This report follows a minibinder of 84 residues modelled against the crossover junction endodeoxyribonuclease RuvC from the Microgenomates group, an enzyme that cuts Holliday junctions during DNA recombination.

Target sequence: MTRVLSIDPGTHRIGWGVVDGTSSRCNLVGYGCIEFPKGTEKSQYLLKLQAEIESLIFKYHPNKIGIEALFVQKNLKTVTSVAEARGVILYTFAKHDLVWTELSPNTIKSVVAGAGNAGKNEVQRMVGLLLHIDTKKLLDDTTDALAIALAVQAIKL

Starting design: MSAREKFREKLMNSFRAIAAEGRMPDASAEELVEDPSLHFVARNRAVALGIDPDDPENAEFIEEFLREVLREYVAERDERRRRQ

Backbone model:
Amino acid sequence: MTRVLSIDPGTHRIGWGVVDGTSSRCNLVGYGCIEFPKGTEKSQYLLKLQAEIESLIFKYHPNKIGIEALFVQKNLKTVTSVAEARGVILYTFAKHDLVWTELSPNTIKSVVAGAGNAGKNEVQRMVGLLLHIDTKKLLDDTTDALAIALAVQAIKL
Amino acid sequence: MSAREKFREKLMNSFRAIAAEGRMPDASAEELVEDPSLHFVARNRAVALGIDPDDPENAEFIEEFLREVLREYVAERDERRRRQ
Repeated sequence: MTRVLSIDPGTHRIGWGVVDGTSSRCNLVGYGCIEFPKGTEKSQYLLKLQAEIESLIFKYHPNKIGIEALFVQKNLKTVTSVAEARGVILYTFAKHDLVWTELSPNTIKSVVAGAGNAGKNEVQRMVGLLLHIDTKKLLDDTTDALAIALAVQAIKL
Repeated sequence: MSAREKFREKLMNSFRAIAAEGRMPDASAEELVEDPSLHFVARNRAVALGIDPDDPENAEFIEEFLREVLREYVAERDERRRRQ
């Protein structure tokens, strides 16, 4: 059995999910979102983020990590902020001797929804079907993190 | 497009994506069909189409389709290599 902790880093909200998987099934273990007030000072944000990720590691004891690969696009301001959060998250995983799988958005959608250009609704539908949950009440960041976890479970190669 | 063709197309897309990440074993179709992770992917695609993978008749159908799609994938991979 493989327990995946997945992280979807955003600018103010960081979604996370924990999914157990075997060769035949996935089972939801936990999910949530780490949120920071707008205007939170960067030093405080990074320190709290590290502490929150470490808390998830201690609570769930994952043996595999999933995170979405970062692709540099047109919005340099958003990319910089996400890259800083990713650096802290990956450092924290490294500190605890955890290895991680980085997956492109195209791969996540292709594996979870069967098409690399799948829309948000189709990804949400698949997350709900595979984990037996109603995703309509979940934050997008949380649903996206669960999709990453499902993709990692599907390609345990 | 028929349900059968949709299943094939979606599953083929998944294998191409896995291969693009460098995570598809460089093996024959017969070797790949033994990989539990690829069976897991096929079962998830079946669930997406409303097919109960635990029904024995559906399980047989899913396994047959996995073999067909893997042969198609390997043929596509090998043809690409010959043109390089």

Both the structures and the outcomes were computed, with each predicted complex scored at its binding interface; nothing was measured.

In the starting model, two binder helices gripped the target. On helix 1, Lys10, Asn13, Ser14, Ala17, Ile18 and Glu21 lay along target residues Ser104 to Gly114, with Ile18 also reaching Ile155. Arg23, in the following loop, touched target Ile155 and Leu157. On helix 3, Phe40 covered target residues Ser23 to Cys26, Gln153 and Ala154, while Asn44 and Val47 met Leu130. Nearby, Arg45 hydrogen-bonded to the backbone of target Val111, Val112 and Ala113. Each variant below was built on the running best, which at first was this design.

## Variant 1: Glu21→Asp

The Glu21→Asp mutation, near the end of helix 1, matched the running best in silico, and the starting design was retained. Glu21 had hydrogen-bonded to target Ser104 and Thr107, and Asp21 kept those bonds. Its shorter side chain carries the same negative charge, which probably explains the tie.

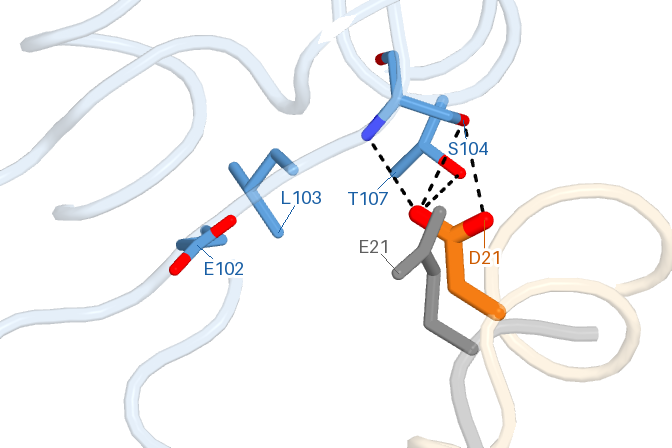
Close-up of Glu21→Asp, with the old side chain gray, the new one orange and target residues Glu102, Leu103, Ser104 and Thr107 blue. Dashes in these pictures mark polar contacts in a single prediction; the text follows the consensus of the predictions, so the two can differ.

## Variant 2: Ser14→Glu

The Ser14→Glu mutation, in the middle of helix 1, was disfavored by the calculation and was dropped. Ser14 had hydrogen-bonded to the backbone of target Ser110. Glu14 had no reliably predicted position, so no replacement contact could be assigned. A longer, charged side chain was probably a poor substitute for a small hydroxyl here.

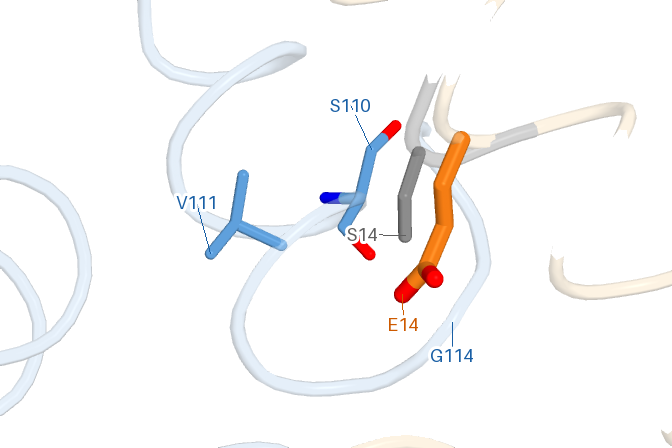
Close-up of Ser14→Glu near target residues Ser110, Val111 and Gly114.

## Variant 3: Arg23→Lys with Ser37→His

This variant combined Arg23→Lys, in the loop after helix 1, with Ser37→His on helix 3. It outperformed the running best in silico, and both mutations were carried forward. Lys23 kept Arg23's contacts with target Ile155 and Leu157 and added Thr101. His37 exchanged Ser37's contact with Leu157 for Ala154, Ile155 and Lys156. The larger ring may have helped by covering more of the target, but the two effects cannot be separated.

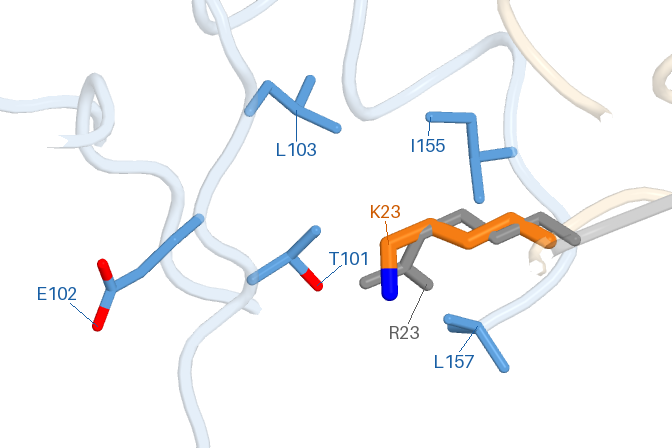
Close-up of Arg23→Lys beside target residues Thr101, Glu102, Leu103, Ile155 and Leu157.

## Variant 4: Asp54→Asn

The Asp54→Asn mutation, in a loop beyond helix 3, was inferior by the score and was not kept. In the running best, Asp54 formed a salt bridge with target Arg25. Asn54 had no reliably placed side chain. Asparagine is neutral and cannot form that salt bridge, which is the likely reason for the decline.

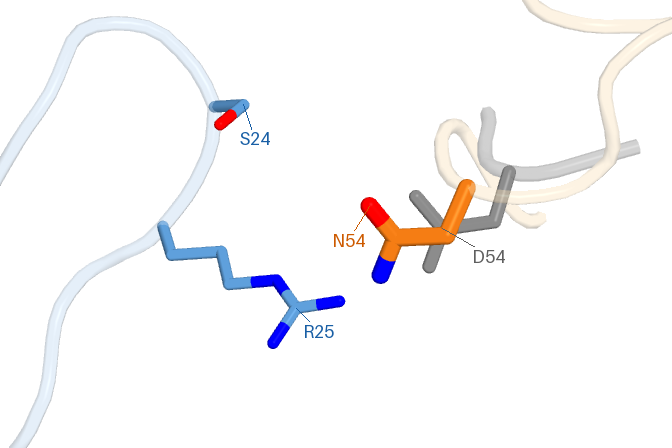
Close-up of Asp54→Asn near target residues Ser24 and Arg25.

## Variant 5: Arg45→Asn

With Arg45→Asn, on helix 3, the score was essentially unchanged, so Arg45 stayed. Arg45 had hydrogen-bonded to the backbone of target Val111, Val112 and Ala113; the shorter Asn45 made only marginal contact with Ser110, Val111 and Gly114. Elsewhere, binder Lys10 gained a hydrogen bond to the backbone of Ala113, which may have offset part of the loss.

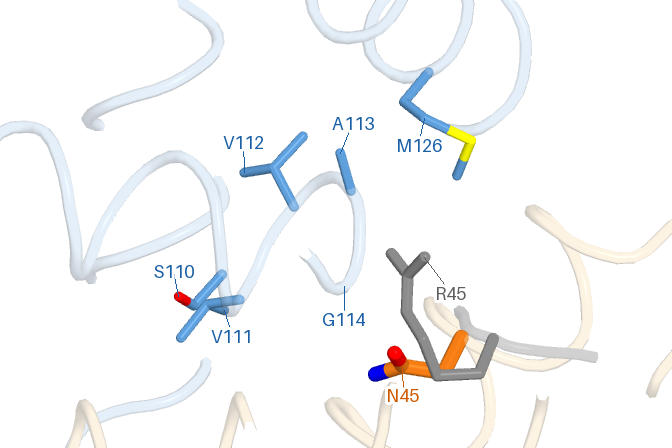
Close-up of Arg45→Asn near target residues Ser110 to Gly114 and Met126.

## Variant 6: Glu21→Thr

The Glu21→Thr mutation underperformed the running best in silico and was rejected. The hydrogen bonds from Glu21 to target Ser104 and Thr107 disappeared, leaving Thr21 with only slight contact with Thr107 and Ile155. Binder Ala17 and Ile18 also lost contacts nearby. Since aspartate had held the same bonds at this position, the acidic group was probably what mattered.

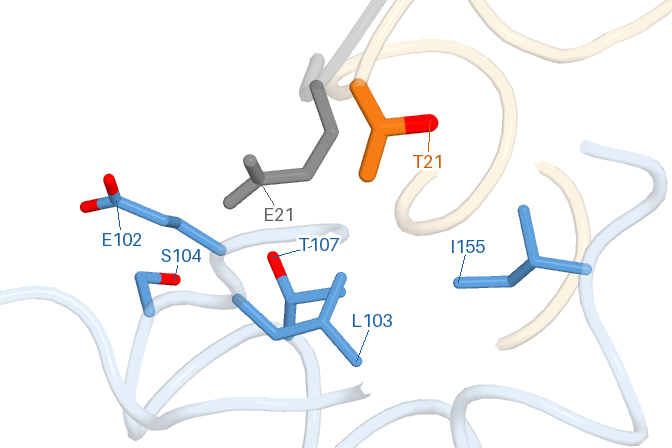
Close-up of Glu21→Thr near target residues Glu102, Leu103, Ser104, Thr107 and Ile155.

## Variant 7: Lys23→Val

The Lys23→Val mutation was strongly favored by the calculation and became part of the running best. Lys23 had touched target Thr101, Ile155 and Leu157; Val23 met Thr107 and Ile155. Valine's nonpolar side chain may suit Ile155 better than a charged one. The contact list does not account for the size of the gain, however, because binder Lys10, Asn13 and Ser14 all lost interactions in this model.

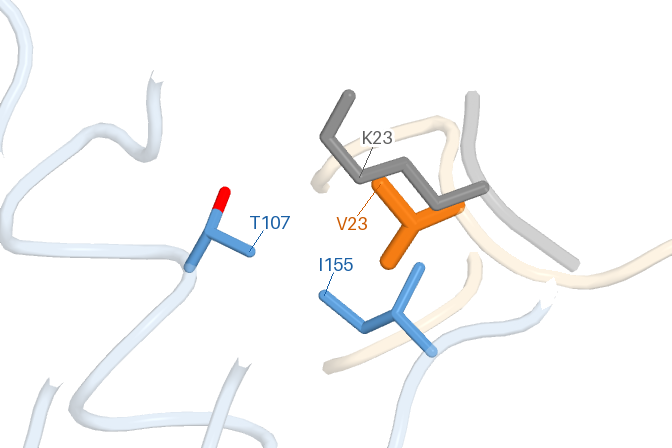
Close-up of Lys23→Val near target residues Thr107 and Ile155, with the old binder laid onto the new pose.

## Variant 8: Phe40→Tyr

The Phe40→Tyr mutation, on helix 3, was far inferior by the score, and Phe40 was retained. Tyr40 kept the contacts with target Arg25, Cys26, Gln153 and Ala154 and even added Ser24, so the contacts do not explain the drop. The two side chains differ only by a hydroxyl, and that added polarity may have been unwelcome here.

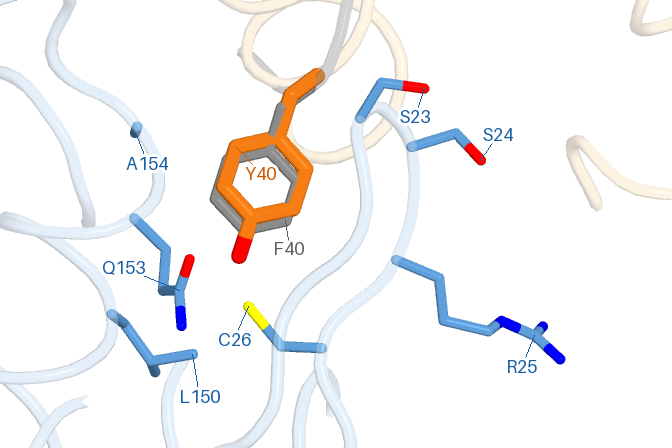
Close-up of Phe40→Tyr near target residues Ser23 to Cys26, Leu150, Gln153 and Ala154.

## Variant 9: Arg45→His

The Arg45→His mutation greatly outperformed the running best in silico and was carried forward. Arg45 had hydrogen-bonded to the backbone of target Val112 and Ala113, whereas His45 bonded to that of Ser110. On helix 1, Lys10 and Asn13 regained their hydrogen bonds to the backbone of Ala113 and Gly114. Histidine's smaller, polar ring may have fitted this surface better than the long arginine.

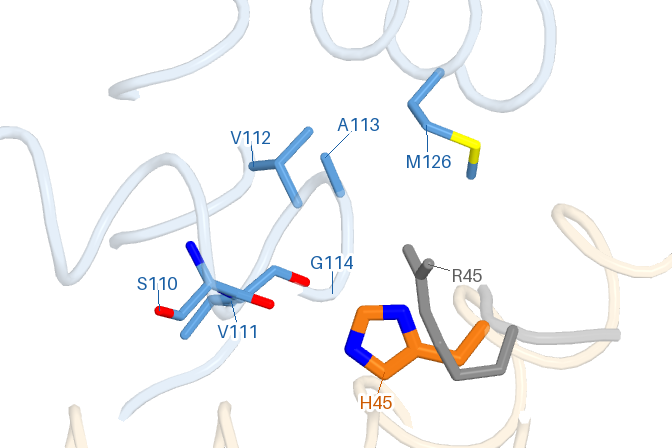
Close-up of Arg45→His near target residues Ser110 to Gly114 and Met126.

## Variant 10: Val47→Ile

Val47→Ile, on helix 3, scored level with the running best, and Val47 remained. Both side chains touched target Leu129 and Leu130. Isoleucine is only slightly larger and equally nonpolar, so the similar outcome is unsurprising.

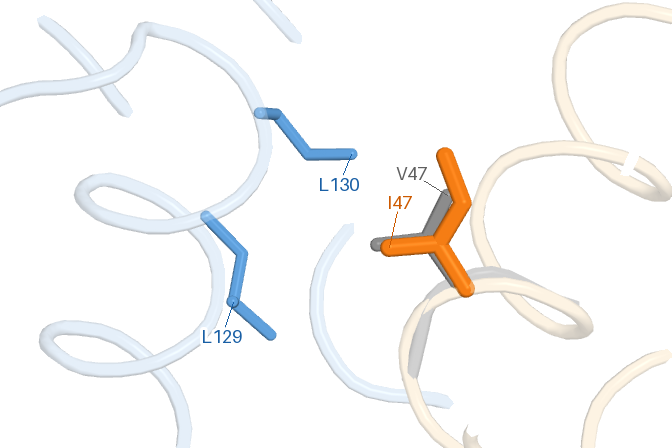
Close-up of Val47→Ile against target residues Leu129 and Leu130.

## Variant 11: Glu21→Asp, on the updated design

Glu21→Asp, modelled again with the changes at positions 23, 37 and 45 in place, was once more neither favored nor disfavored, and Glu21 stayed. Asp21 preserved the hydrogen bonds to target Ser104 and Thr107 but gave up glutamate's contact with Leu103. The shared acidic group again offers the simplest explanation.

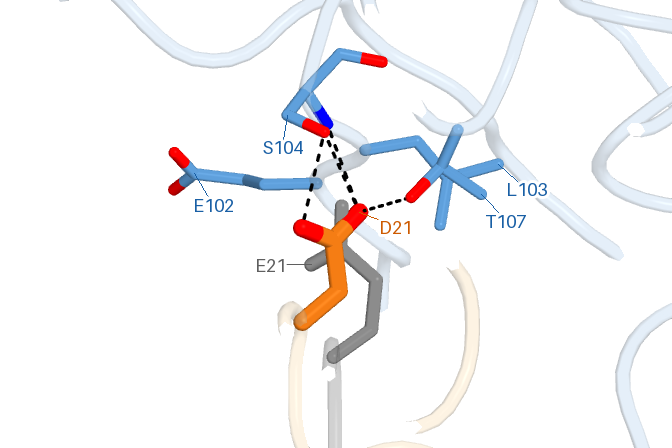
Close-up of Glu21→Asp in the updated design, near target residues Glu102, Leu103, Ser104 and Thr107.

## Variant 12: Lys10→Thr

The Lys10→Thr mutation, early in helix 1, was strongly disfavored by the calculation and was discarded. Lys10 had hydrogen-bonded to the backbone of target Ala113 while touching Gly114. Thr10 kept only the Gly114 contact, probably because it was too short to replace the lost bond.

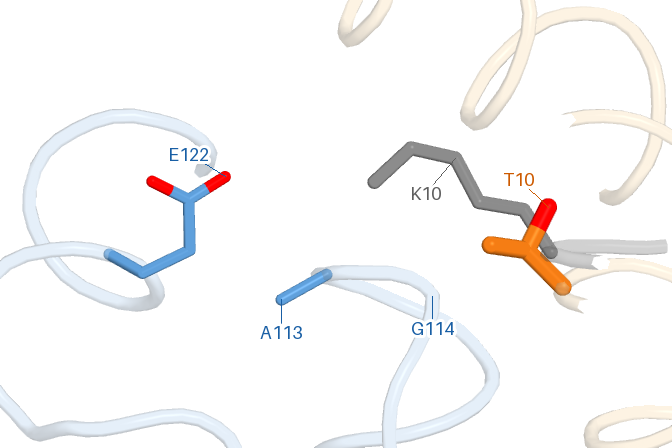
Close-up of Lys10→Thr near target residues Ala113, Gly114 and Glu122.

## Variant 13: Asn44→Asp

The Asn44→Asp mutation, on helix 3, fell far below the running best by the score, so Asn44 was kept. Asn44 had rested against target Leu130, while Asp44 had no dependable position in the model. Placing a negative charge beside a nonpolar leucine was probably unfavorable.

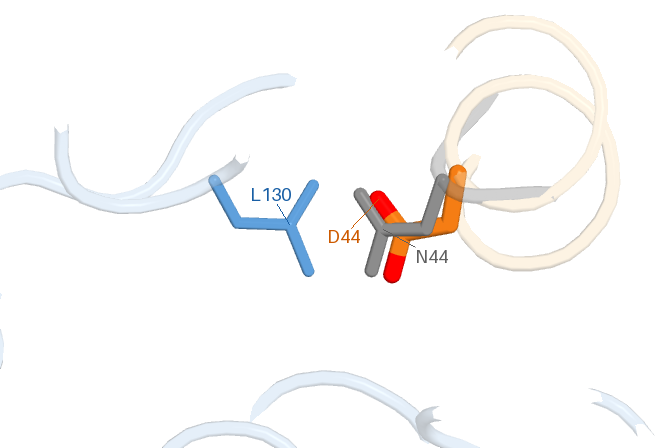
Close-up of Asn44→Asp near target residue Leu130.

## Variant 14: Ala17→Ser

The Ala17→Ser mutation, at the center of the helix 1 contact, was inferior by the score, and Ala17 was restored. Ser17 still touched target Thr107 and its side chain gained a hydrogen bond to Ser110. The listed contacts therefore do not explain the decline, although a polar hydroxyl may have carried a cost in this closely packed spot.

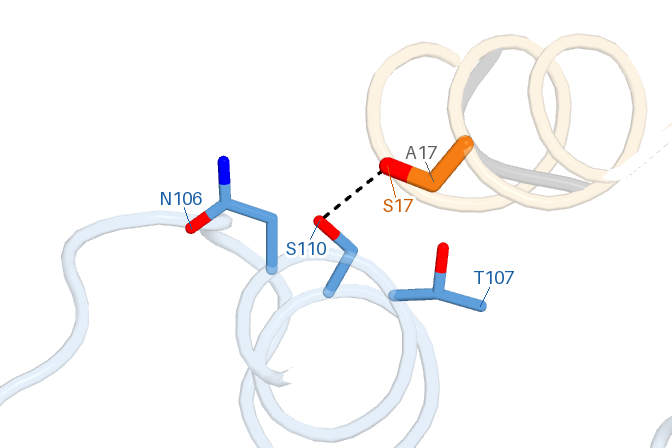
Close-up of Ala17→Ser near target residues Asn106, Thr107 and Ser110.

## Variant 15: His45→Lys

The His45→Lys mutation severely underperformed in silico, leaving His45 in place. The hydrogen bond from His45 to the backbone of target Ser110 was lost, and Lys45 had no reliably predicted position. A long, flexible, charged chain was probably a poor replacement for the compact ring.

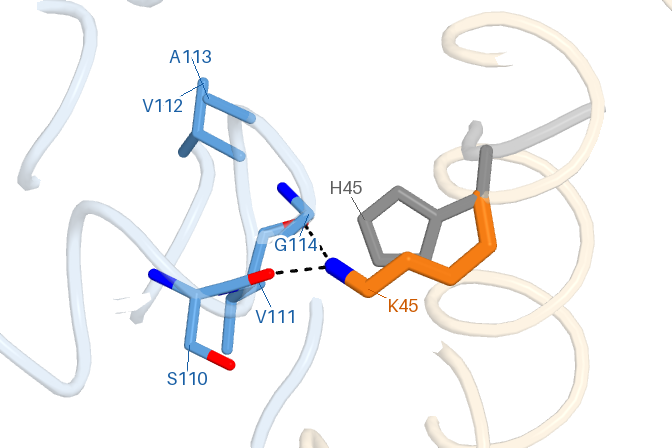
Close-up of His45→Lys near target residues Ser110 to Gly114.

## Variant 16: Asn44→Phe

The Asn44→Phe mutation was favored by the calculation and was adopted. Asn44 had touched only Leu130 on the target; Phe44 reached Cys26, Val111, Leu130 and Leu150. A large nonpolar ring plausibly suits these mostly nonpolar neighbors. There were costs elsewhere: binder Val41 lost its contact with Ala154, and binder Arg43 moved close to the like-charged Arg25.

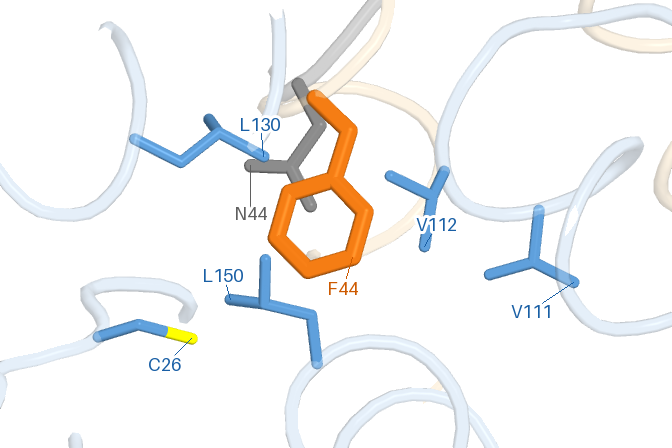
Close-up of Asn44→Phe among target residues Cys26, Val111, Val112, Leu130 and Leu150.

## The final design

The last variant was the overall best, far superior to the starting design by the score, and its interface was confidently predicted. It carried four changes: Arg23→Val, Ser37→His, Asn44→Phe and Arg45→His.

Final design: MSAREKFREKLMNSFRAIAAEGVMPDASAEELVEDPHLHFVARFHAVALGIDPDDPENAEFIEEFLREVLREYVAERDERRRRQ

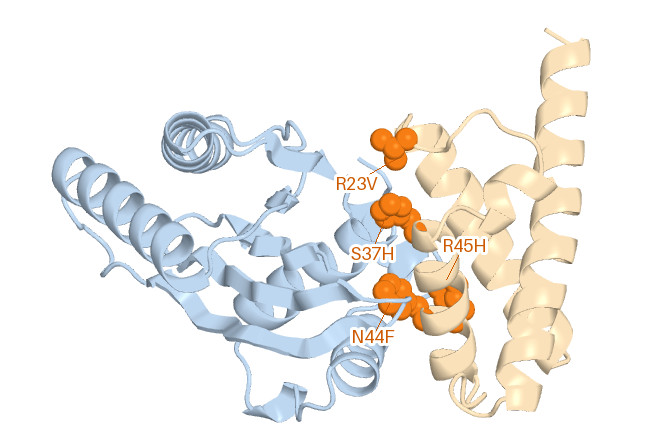
The whole final complex, with the target pale blue, the binder pale orange and the side chains that differ from the start shown as orange spheres.

## What this target wants from a binder

The predictions favored a helix 1 that combines small residues with well-placed polar ones. Position 10 called for lysine, which could reach the backbone of target Ala113, and threonine fell short. Serine suited position 14 better than glutamate, and alanine suited position 17 better than serine. Position 21 needed an acid: glutamate and aspartate were equivalent, but threonine lost the bonds to Ser104 and Thr107.

Beside target Ile155, valine at position 23 was strongly preferred to lysine. Histidine at position 37 looked promising, but it was tested only together with a change at position 23.

On helix 3, the predictions favored nonpolar bulk. Phenylalanine was preferred to tyrosine at position 40 and to asparagine at position 44, where aspartate was worse still. Valine and isoleucine served equally well at position 47, against Leu129 and Leu130. Position 45 was different, favoring histidine over arginine or lysine, while asparagine merely equaled arginine. At position 54, the negative charge of aspartate was worth keeping opposite Arg25.

The main things to avoid were a negative charge beside Leu130, added hydroxyls at positions 17 and 40, and the loss of helix 1's polar bonds to the target.